Designing a minibinder against a PepSY domain-containing protein

The target is a PepSY domain-containing protein from Halomonadaceae.

Target sequence: MTHLKFVPLLLAATAMAGAASAQASDRCNVPEDQWQPQQALEQQLTDQGWTIKNIKVDSGCYEAYAIDADGKRREVYFDPKTLEPVFED

Starting binder: QLPRREGETEEERERREDQIAFVNSAVINAARLIREYRSGRDRRGARRRILARIAIIMRQIRNYRRQGADPELIRQLRIALRRLLRALA

Computed backbone of the complex, before any changes:
């Protein structure tokens, strides 16, 4: 039998405040006037041999769904100012 | 999304879809890189990117053979590869 991750009351209370989930995961914190255009990320990834399936904005970052140069599906978050990867998966 | 073929698993369908996307991108990007190289504006940079692209395509041809990919996809990658090689000659 699994514990089902029944973490103490503290987590349950945090989960009940779940309406805050809209802002719970800020992975990037760059003011929008400092963002590079999405096309810059697209060009960078294409030059690296990636095939982009989709790019969207999530958690204040660009999130790229792509196939890398080895043919592997990737889901990577990029800083919208530096275009450096900050988190994968 | 590509419809699943008879007897094809969902993972096999996703792999085939990704292979098609990569091949279509490879054809388009080969043409772009060749135009950049022929333009003469950044010949060393374009040459470097063509060489990197050749390595990527050669690796993917090997992967596709191991995966039993559609022979037409492999044929299209070989055409793109030849165009890139000829551009450097």
């Amino acid at each position: 039998m699994t514990h089902l991750k029944f973490v103490p009351l503290l987590l349950a209370a945090t989960a009940m405040a779940g309406a805050a989930s809209a802002q719970a995961s800020d992975r990037c914190n760059v003011p929008e006037d400092q963002w590079q255009p999405q096309q810059a990320l697209e060009q960078q990834l294409t030059d690296q041999g990636w095939t982009i399936k989709n790019i969207k904005v999530d958690s204040g970052c660009y999130e790229a769904y792509a196939i890398d140069a080895d043919g592997k599906r990737r889901e990577v978050y990029f800083d919208p100012k530096t275009l450096e990867p900050v988190f994968e998966d | 999304q590509l419809p699943r073929r008879e007897g094809e698993t969902e993972e096999e369908r996703e792999r085939r879809e990704d292979q098609i996307a990569f091949v279509n991108s490879a054809v388009i990007n080969a043409a772009r890189l060749i135009r950049e190289y022929r333009s003469g504006r950044d010949r060393r940079g374009a040459r470097r990117r063509i060489l990197a692209r050749i390595a990527i395509i050669m690796r993917q041809i090997r992967n596709y053979r191991r995966q039993g990919a559609d022979p037409e996809l492999i044929r299209q990658l070989r055409i793109a590869l030849r165009r890139l090689l000829r551009a450097l000659a």

Every structure and outcome here is a computer's prediction of the interface, and none is a laboratory measurement.

What happens with N to L at position 63 of the binder? In the starting design, our first reference, N63 sits on helix 2 and grazes the target's D70. Predicted binding is reduced. The variant cannot be placed on the target with confidence, perhaps because greasy leucine is a poor neighbor for a charged carboxylate.

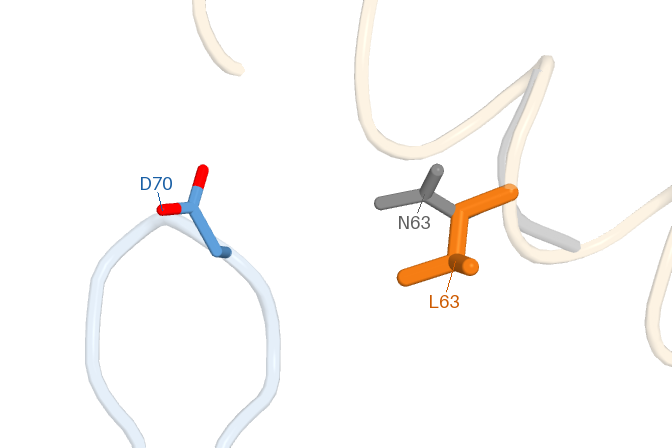
N to L at position 63, overlaid on the reference pose near D70, with the old side chain gray, the new one orange and target residues blue. Throughout, dashed lines are the polar contacts of just the one model drawn; the text counts only contacts that most of the models share.

How about I to V at position 56, where helix 2 rests against the target's A69? This variant is predicted to bind more weakly. Valine only skims the target's G49 and A69, and although the binder's R49 gains a salt bridge to the target's D47, the shorter side chain probably lacks the reach this spot needs.

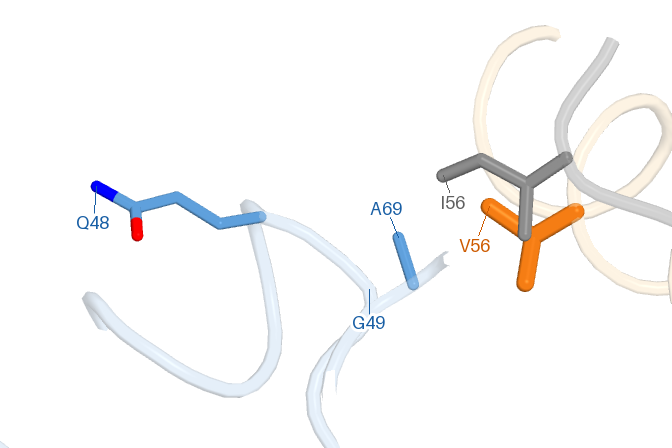
I to V at position 56, with the target's Q48, G49 and A69.

What if we combine E to R at position 17, D to K at 18, R to D at 49 and Q to E at 60? On helix 1, E17 forms a salt bridge with the target's R73, while D18 bridges to its K53 and R73 and packs against I67 and R73. On helix 2, R49 brushes the target's D47, and Q60 its A69, D70 and G71. Predicted binding is greatly reduced, and no reliable pose emerges. Each mutation could bring like charges together, but their effects cannot be separated.

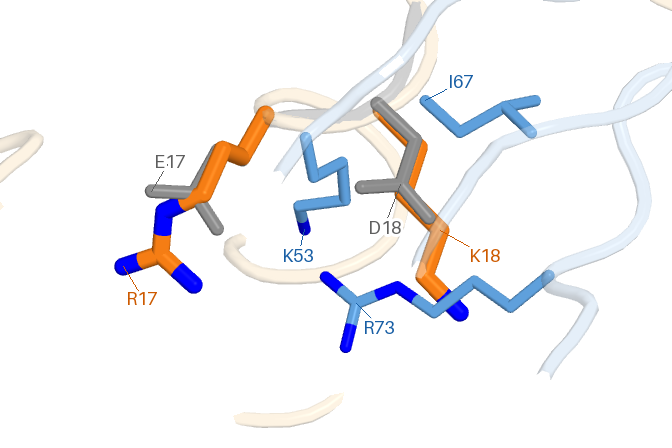
D to K at position 18 and E to R at 17, overlaid on the reference pose by the target's K53, I67 and R73.

What does D to W at position 18 do, replacing the partner of the target's K53 and R73? The binder is predicted to bind far more weakly, with no dependable placement. Tryptophan is bulky and neutral, and the missing negative charge is a likely cause.

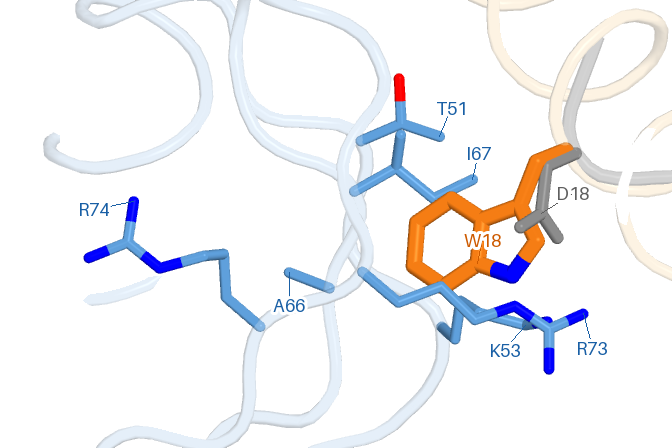
D to W at position 18, overlaid on the reference pose among target residues including K53, I67 and R73.

And Q to L at position 60, which lightly touches the target's loop at A69, D70 and G71? Predicted binding is sharply reduced, and the pose becomes uncertain. Such faint contacts do not explain so large a loss, though a polar side chain may suit this loop better.

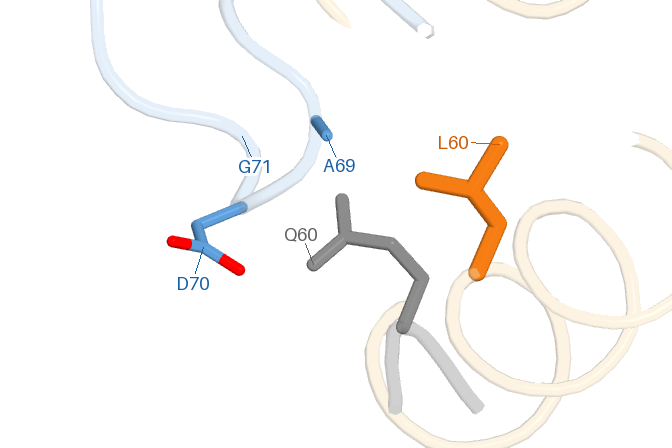
Q to L at position 60, with the target's A69, D70 and G71.

What comes of F to I at position 22? This helix 1 phenylalanine makes only glancing contact with the target's G49, T51 and A69. Predicted binding is greatly improved, and the variant becomes the reference. I22 packs against the target's I67, suggesting that a compact, branched side chain fits this strand better than a flat ring.

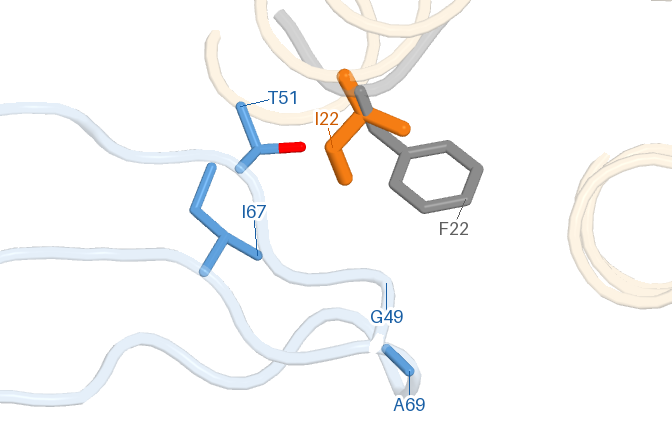
F to I at position 22, with the target's G49, T51, I67 and A69.

Does E to Q at position 14 matter? In the new reference, E14 on helix 1 just reaches the target's R73. Predicted binding is essentially unchanged, so the reference stays. Glutamine makes the same marginal contact, implying that the charge adds little.

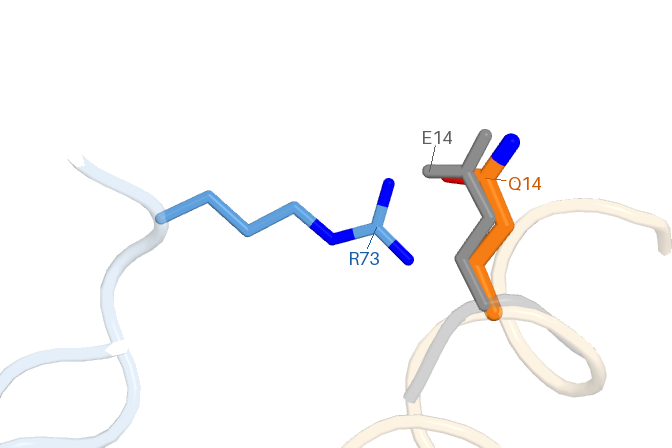
E to Q at position 14, with the target's R73.

How does the binder fare with E to K at position 17, D to G at 18, I to V at 22 and R to M at 32? E17 and D18 pair with the target's R73, D18 also with K53, I22 packs on its I67, and R32 hydrogen bonds to its Q43. It is predicted to bind much more weakly and has no trustworthy pose. Losing both acids is a plausible cause, though any of these mutations could contribute.

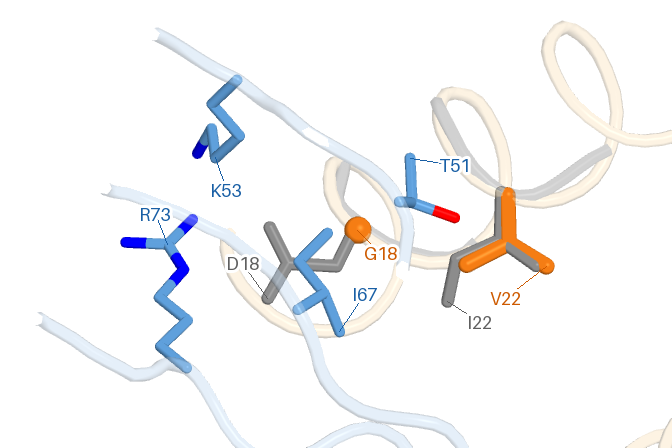
I to V at position 22 and D to G at 18, overlaid on the reference pose by the target's T51, K53, I67 and R73.

What about I to Q at position 56, which now lies against the target's G49? Predicted binding stays about level, and isoleucine is retained. Glutamine packs on G49 and hydrogen bonds to its backbone, while the binder's E14 gains a salt bridge to the target's R73. However, the binder's R53 loses its hydrogen bond to the target's T46 backbone, and R59 its salt bridge to the target's D70. Gains and losses seem to cancel.

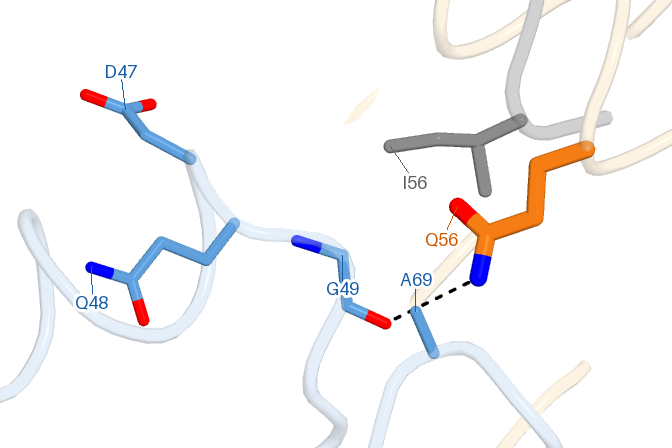
I to Q at position 56, with the target's D47, Q48, G49 and A69.

What follows from R to E at position 49, where the arginine leans on the target's D47? Predicted binding is heavily reduced. The glutamate puts a negative charge close to D47, and repulsion probably outweighs a new salt bridge between the binder's R32 and that same aspartate.

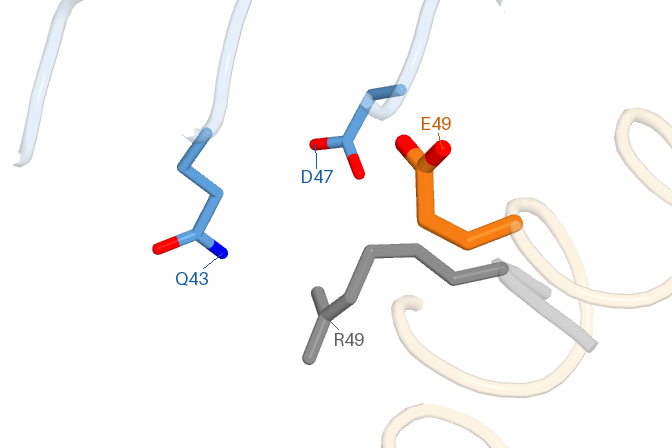
R to E at position 49, with the target's Q43 and D47.

What is the effect of E to K at position 14, at the fringe of the target's R73? Predicted binding hardly moves, and the reference stands. Lysine also just grazes R73, presumably too loosely for even a charge reversal to count.

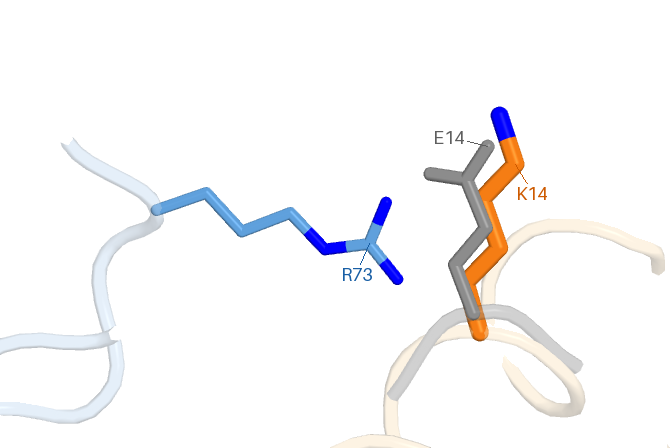
E to K at position 14, with the target's R73.

Where do we land with D to N at position 18, S to D at 25, N to K at 29 and I to L at 56? D18 pairs with the target's K53 and R73, S25 packs on its T51, N29 brushes its T46, and I56 covers its G49. The variant is predicted to bind far more weakly, without a convincing pose. Asparagine keeps aspartate's shape but drops its charge, which may matter, although this round cannot isolate it.

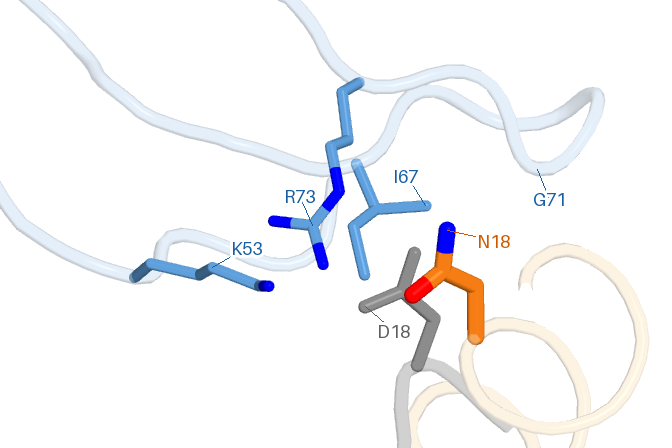
D to N at position 18, with the target's K53, I67, G71 and R73.

How does I to A at position 56 play out against the target's G49? Predicted binding is reduced by a wide margin. Alanine makes no lasting contact, and the binder's R59 loses its salt bridge to the target's D70. With valine costly, alanine costlier and glutamine tolerated, reach seems more important here than hydrophobicity.

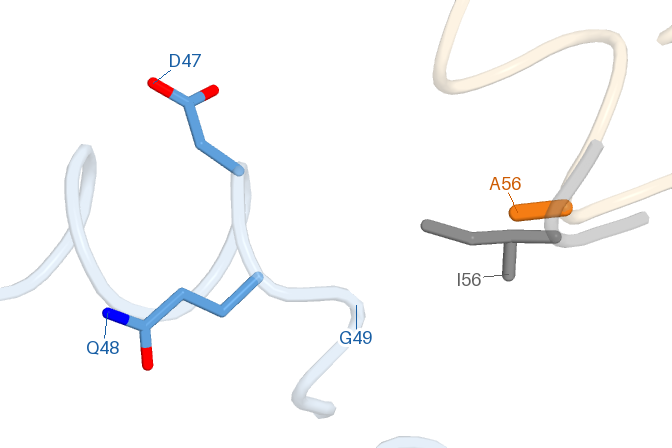
I to A at position 56, with the target's D47, Q48 and G49.

What happens with R to K at position 59, the helix 2 residue that pairs with the target's D70? Predicted binding is about the same, and arginine stays. Lysine keeps the salt bridge, so either positive side chain appears to serve.

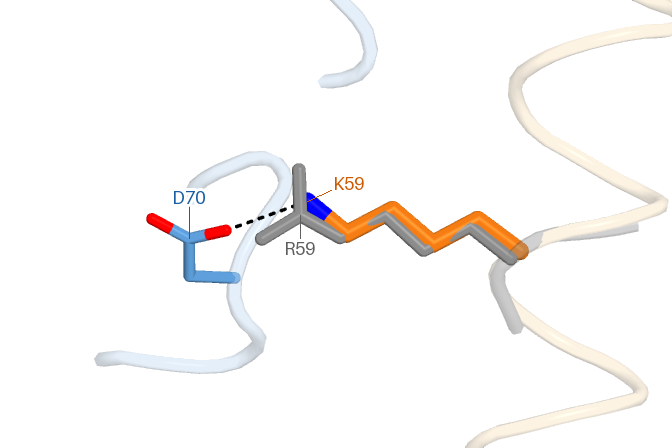
R to K at position 59, with the target's D70.

And D to H at position 18, facing the target's K53, I67 and R73? Predicted binding is greatly reduced, leaving the placement in doubt. Histidine can hydrogen bond but offers no negative charge. Every replacement tried here removes that charge and does badly, pointing to a need for the acid.

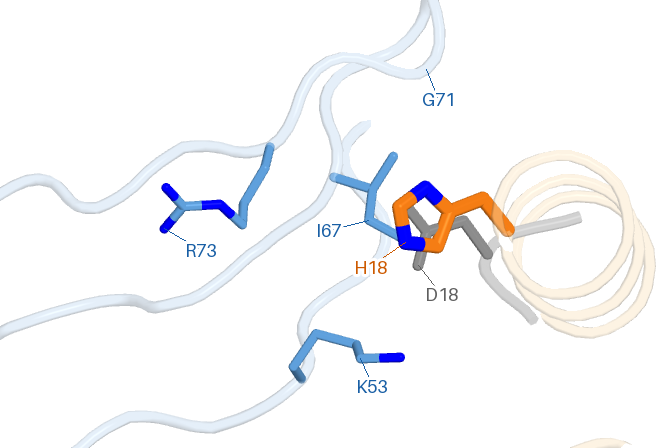
D to H at position 18, with the target's K53, I67, G71 and R73.

What does E to I at position 14 do to the faint contact with the target's R73? Predicted binding is effectively unchanged, and the mutation is not kept. Isoleucine touches R73 just as lightly, while the binder's D18 stops packing against it. Position 14 looks peripheral.

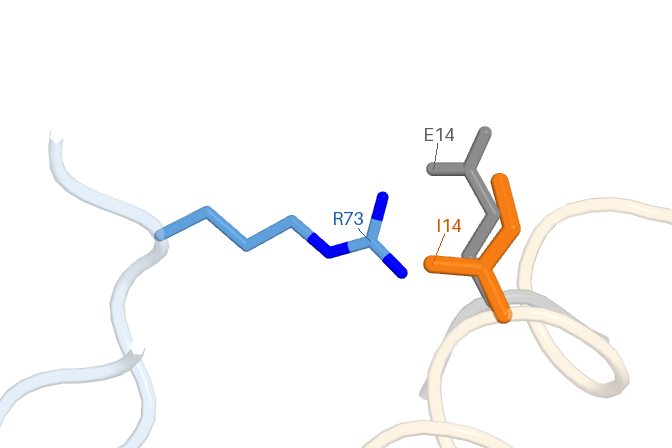
E to I at position 14, with the target's R73.

What if helix 1 takes E to Q at position 14, A to L at 21, S to H at 25 and R to L at 32? E14 skims the target's R73, A21 skims its T51 and I67, S25 packs on T51, and R32 hydrogen bonds to Q43. The variant is predicted to bind more tightly and becomes the reference, with all four mutations. L21 packs on the target's T51 and K53, H25 on T51, and Q14 still grazes R73. L32 has no stable contact, and D18 no longer packs on R73. Fuller coverage of the strand around T51 may explain the gain, but no single mutation can be credited.

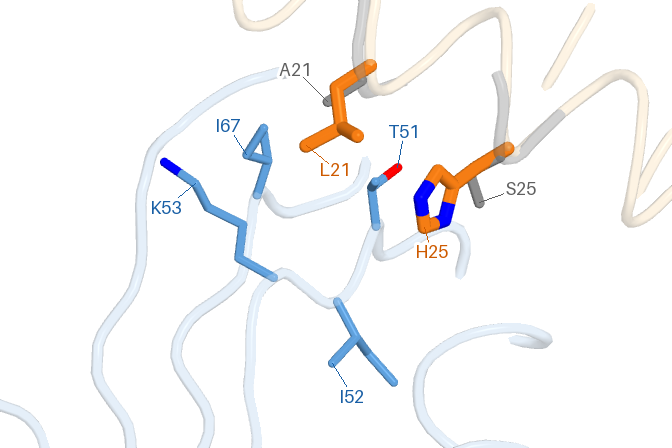
A to L at position 21 and S to H at 25, with the target's T51, I52, K53 and I67.

What comes of R to N at position 49? The arginine now packs on the target's Q43 and D47 and forms a salt bridge with D47. Predicted binding is reduced. Asparagine holds no steady contact, and the binder's N29 stops packing on the target's T46. A short, neutral residue probably cannot replace arginine's reach and charge, though it avoids the repulsion expected of glutamate.

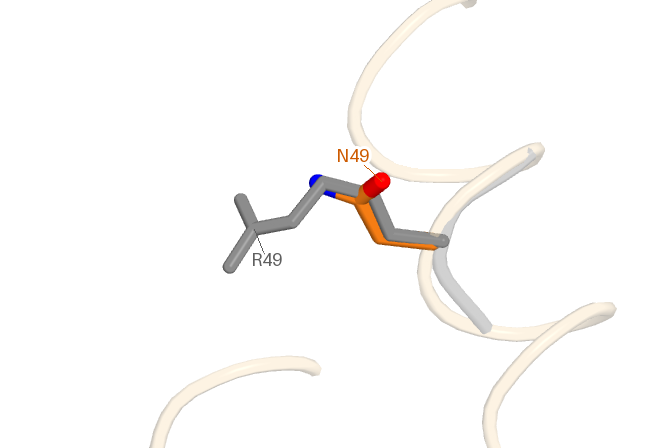
R to N at position 49, with the old binder laid onto the new pose and no target residue near enough to draw.

What about L to I at position 88, a helix 3 residue with no persistent target contact? Predicted binding is virtually unchanged, so leucine remains. Isoleucine also stays clear of the target, which likely explains the indifference.

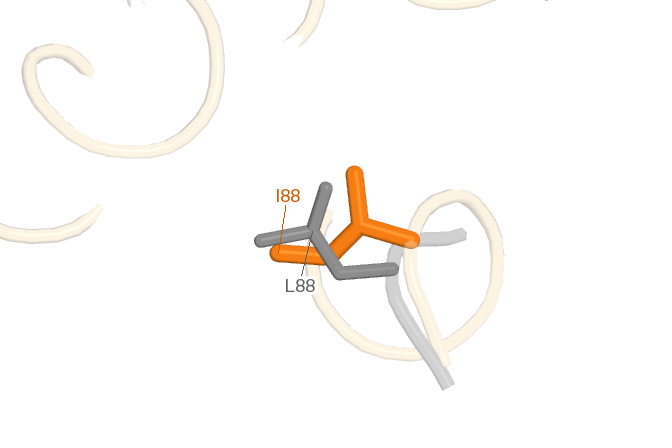
L to I at position 88, with no target residue near enough to draw.

The best design overall carries F to I at position 22, plus E to Q at 14, A to L at 21, S to H at 25 and R to L at 32. It has a confidently modelled interface and is predicted to bind much more tightly than the starting design.

Final binder: QLPRREGETEEERQRREDQILIVNHAVINAALLIREYRSGRDRRGARRRILARIAIIMRQIRNYRRQGADPELIRQLRIALRRLLRALA

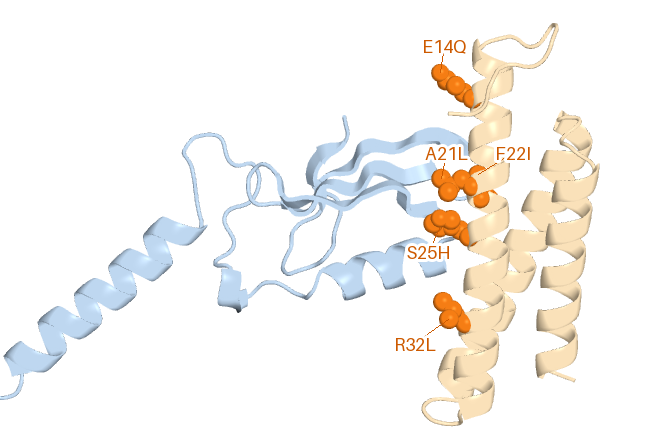
The final complex, with the target pale blue, the binder pale orange and side chains that differ from the start as orange spheres.

Against this target, the predictions favor a helix 1 that combines charge pairing with close packing. That means aspartate at position 18 to meet the target's R73, and isoleucine rather than phenylalanine at 22 to pack on its T51 and I67. L21 and H25 add coverage around the target's T51, though they were only tested within a group, and N29 rests on its T46.

On helix 2, they favor arginine at 49 for the target's D47, arginine or lysine at 59 for its D70, and a side chain at 56 long enough to reach its G49, such as isoleucine or glutamine. The binder's R53 adds a hydrogen bond to the target's T46 backbone. Positions 14 and 88 tolerate the substitutions tried. The predictions argue against removing the acid at 18, putting an acid or a short neutral residue at 49, shrinking 56, and placing leucine at 60 or 63 beside the target's D70 loop.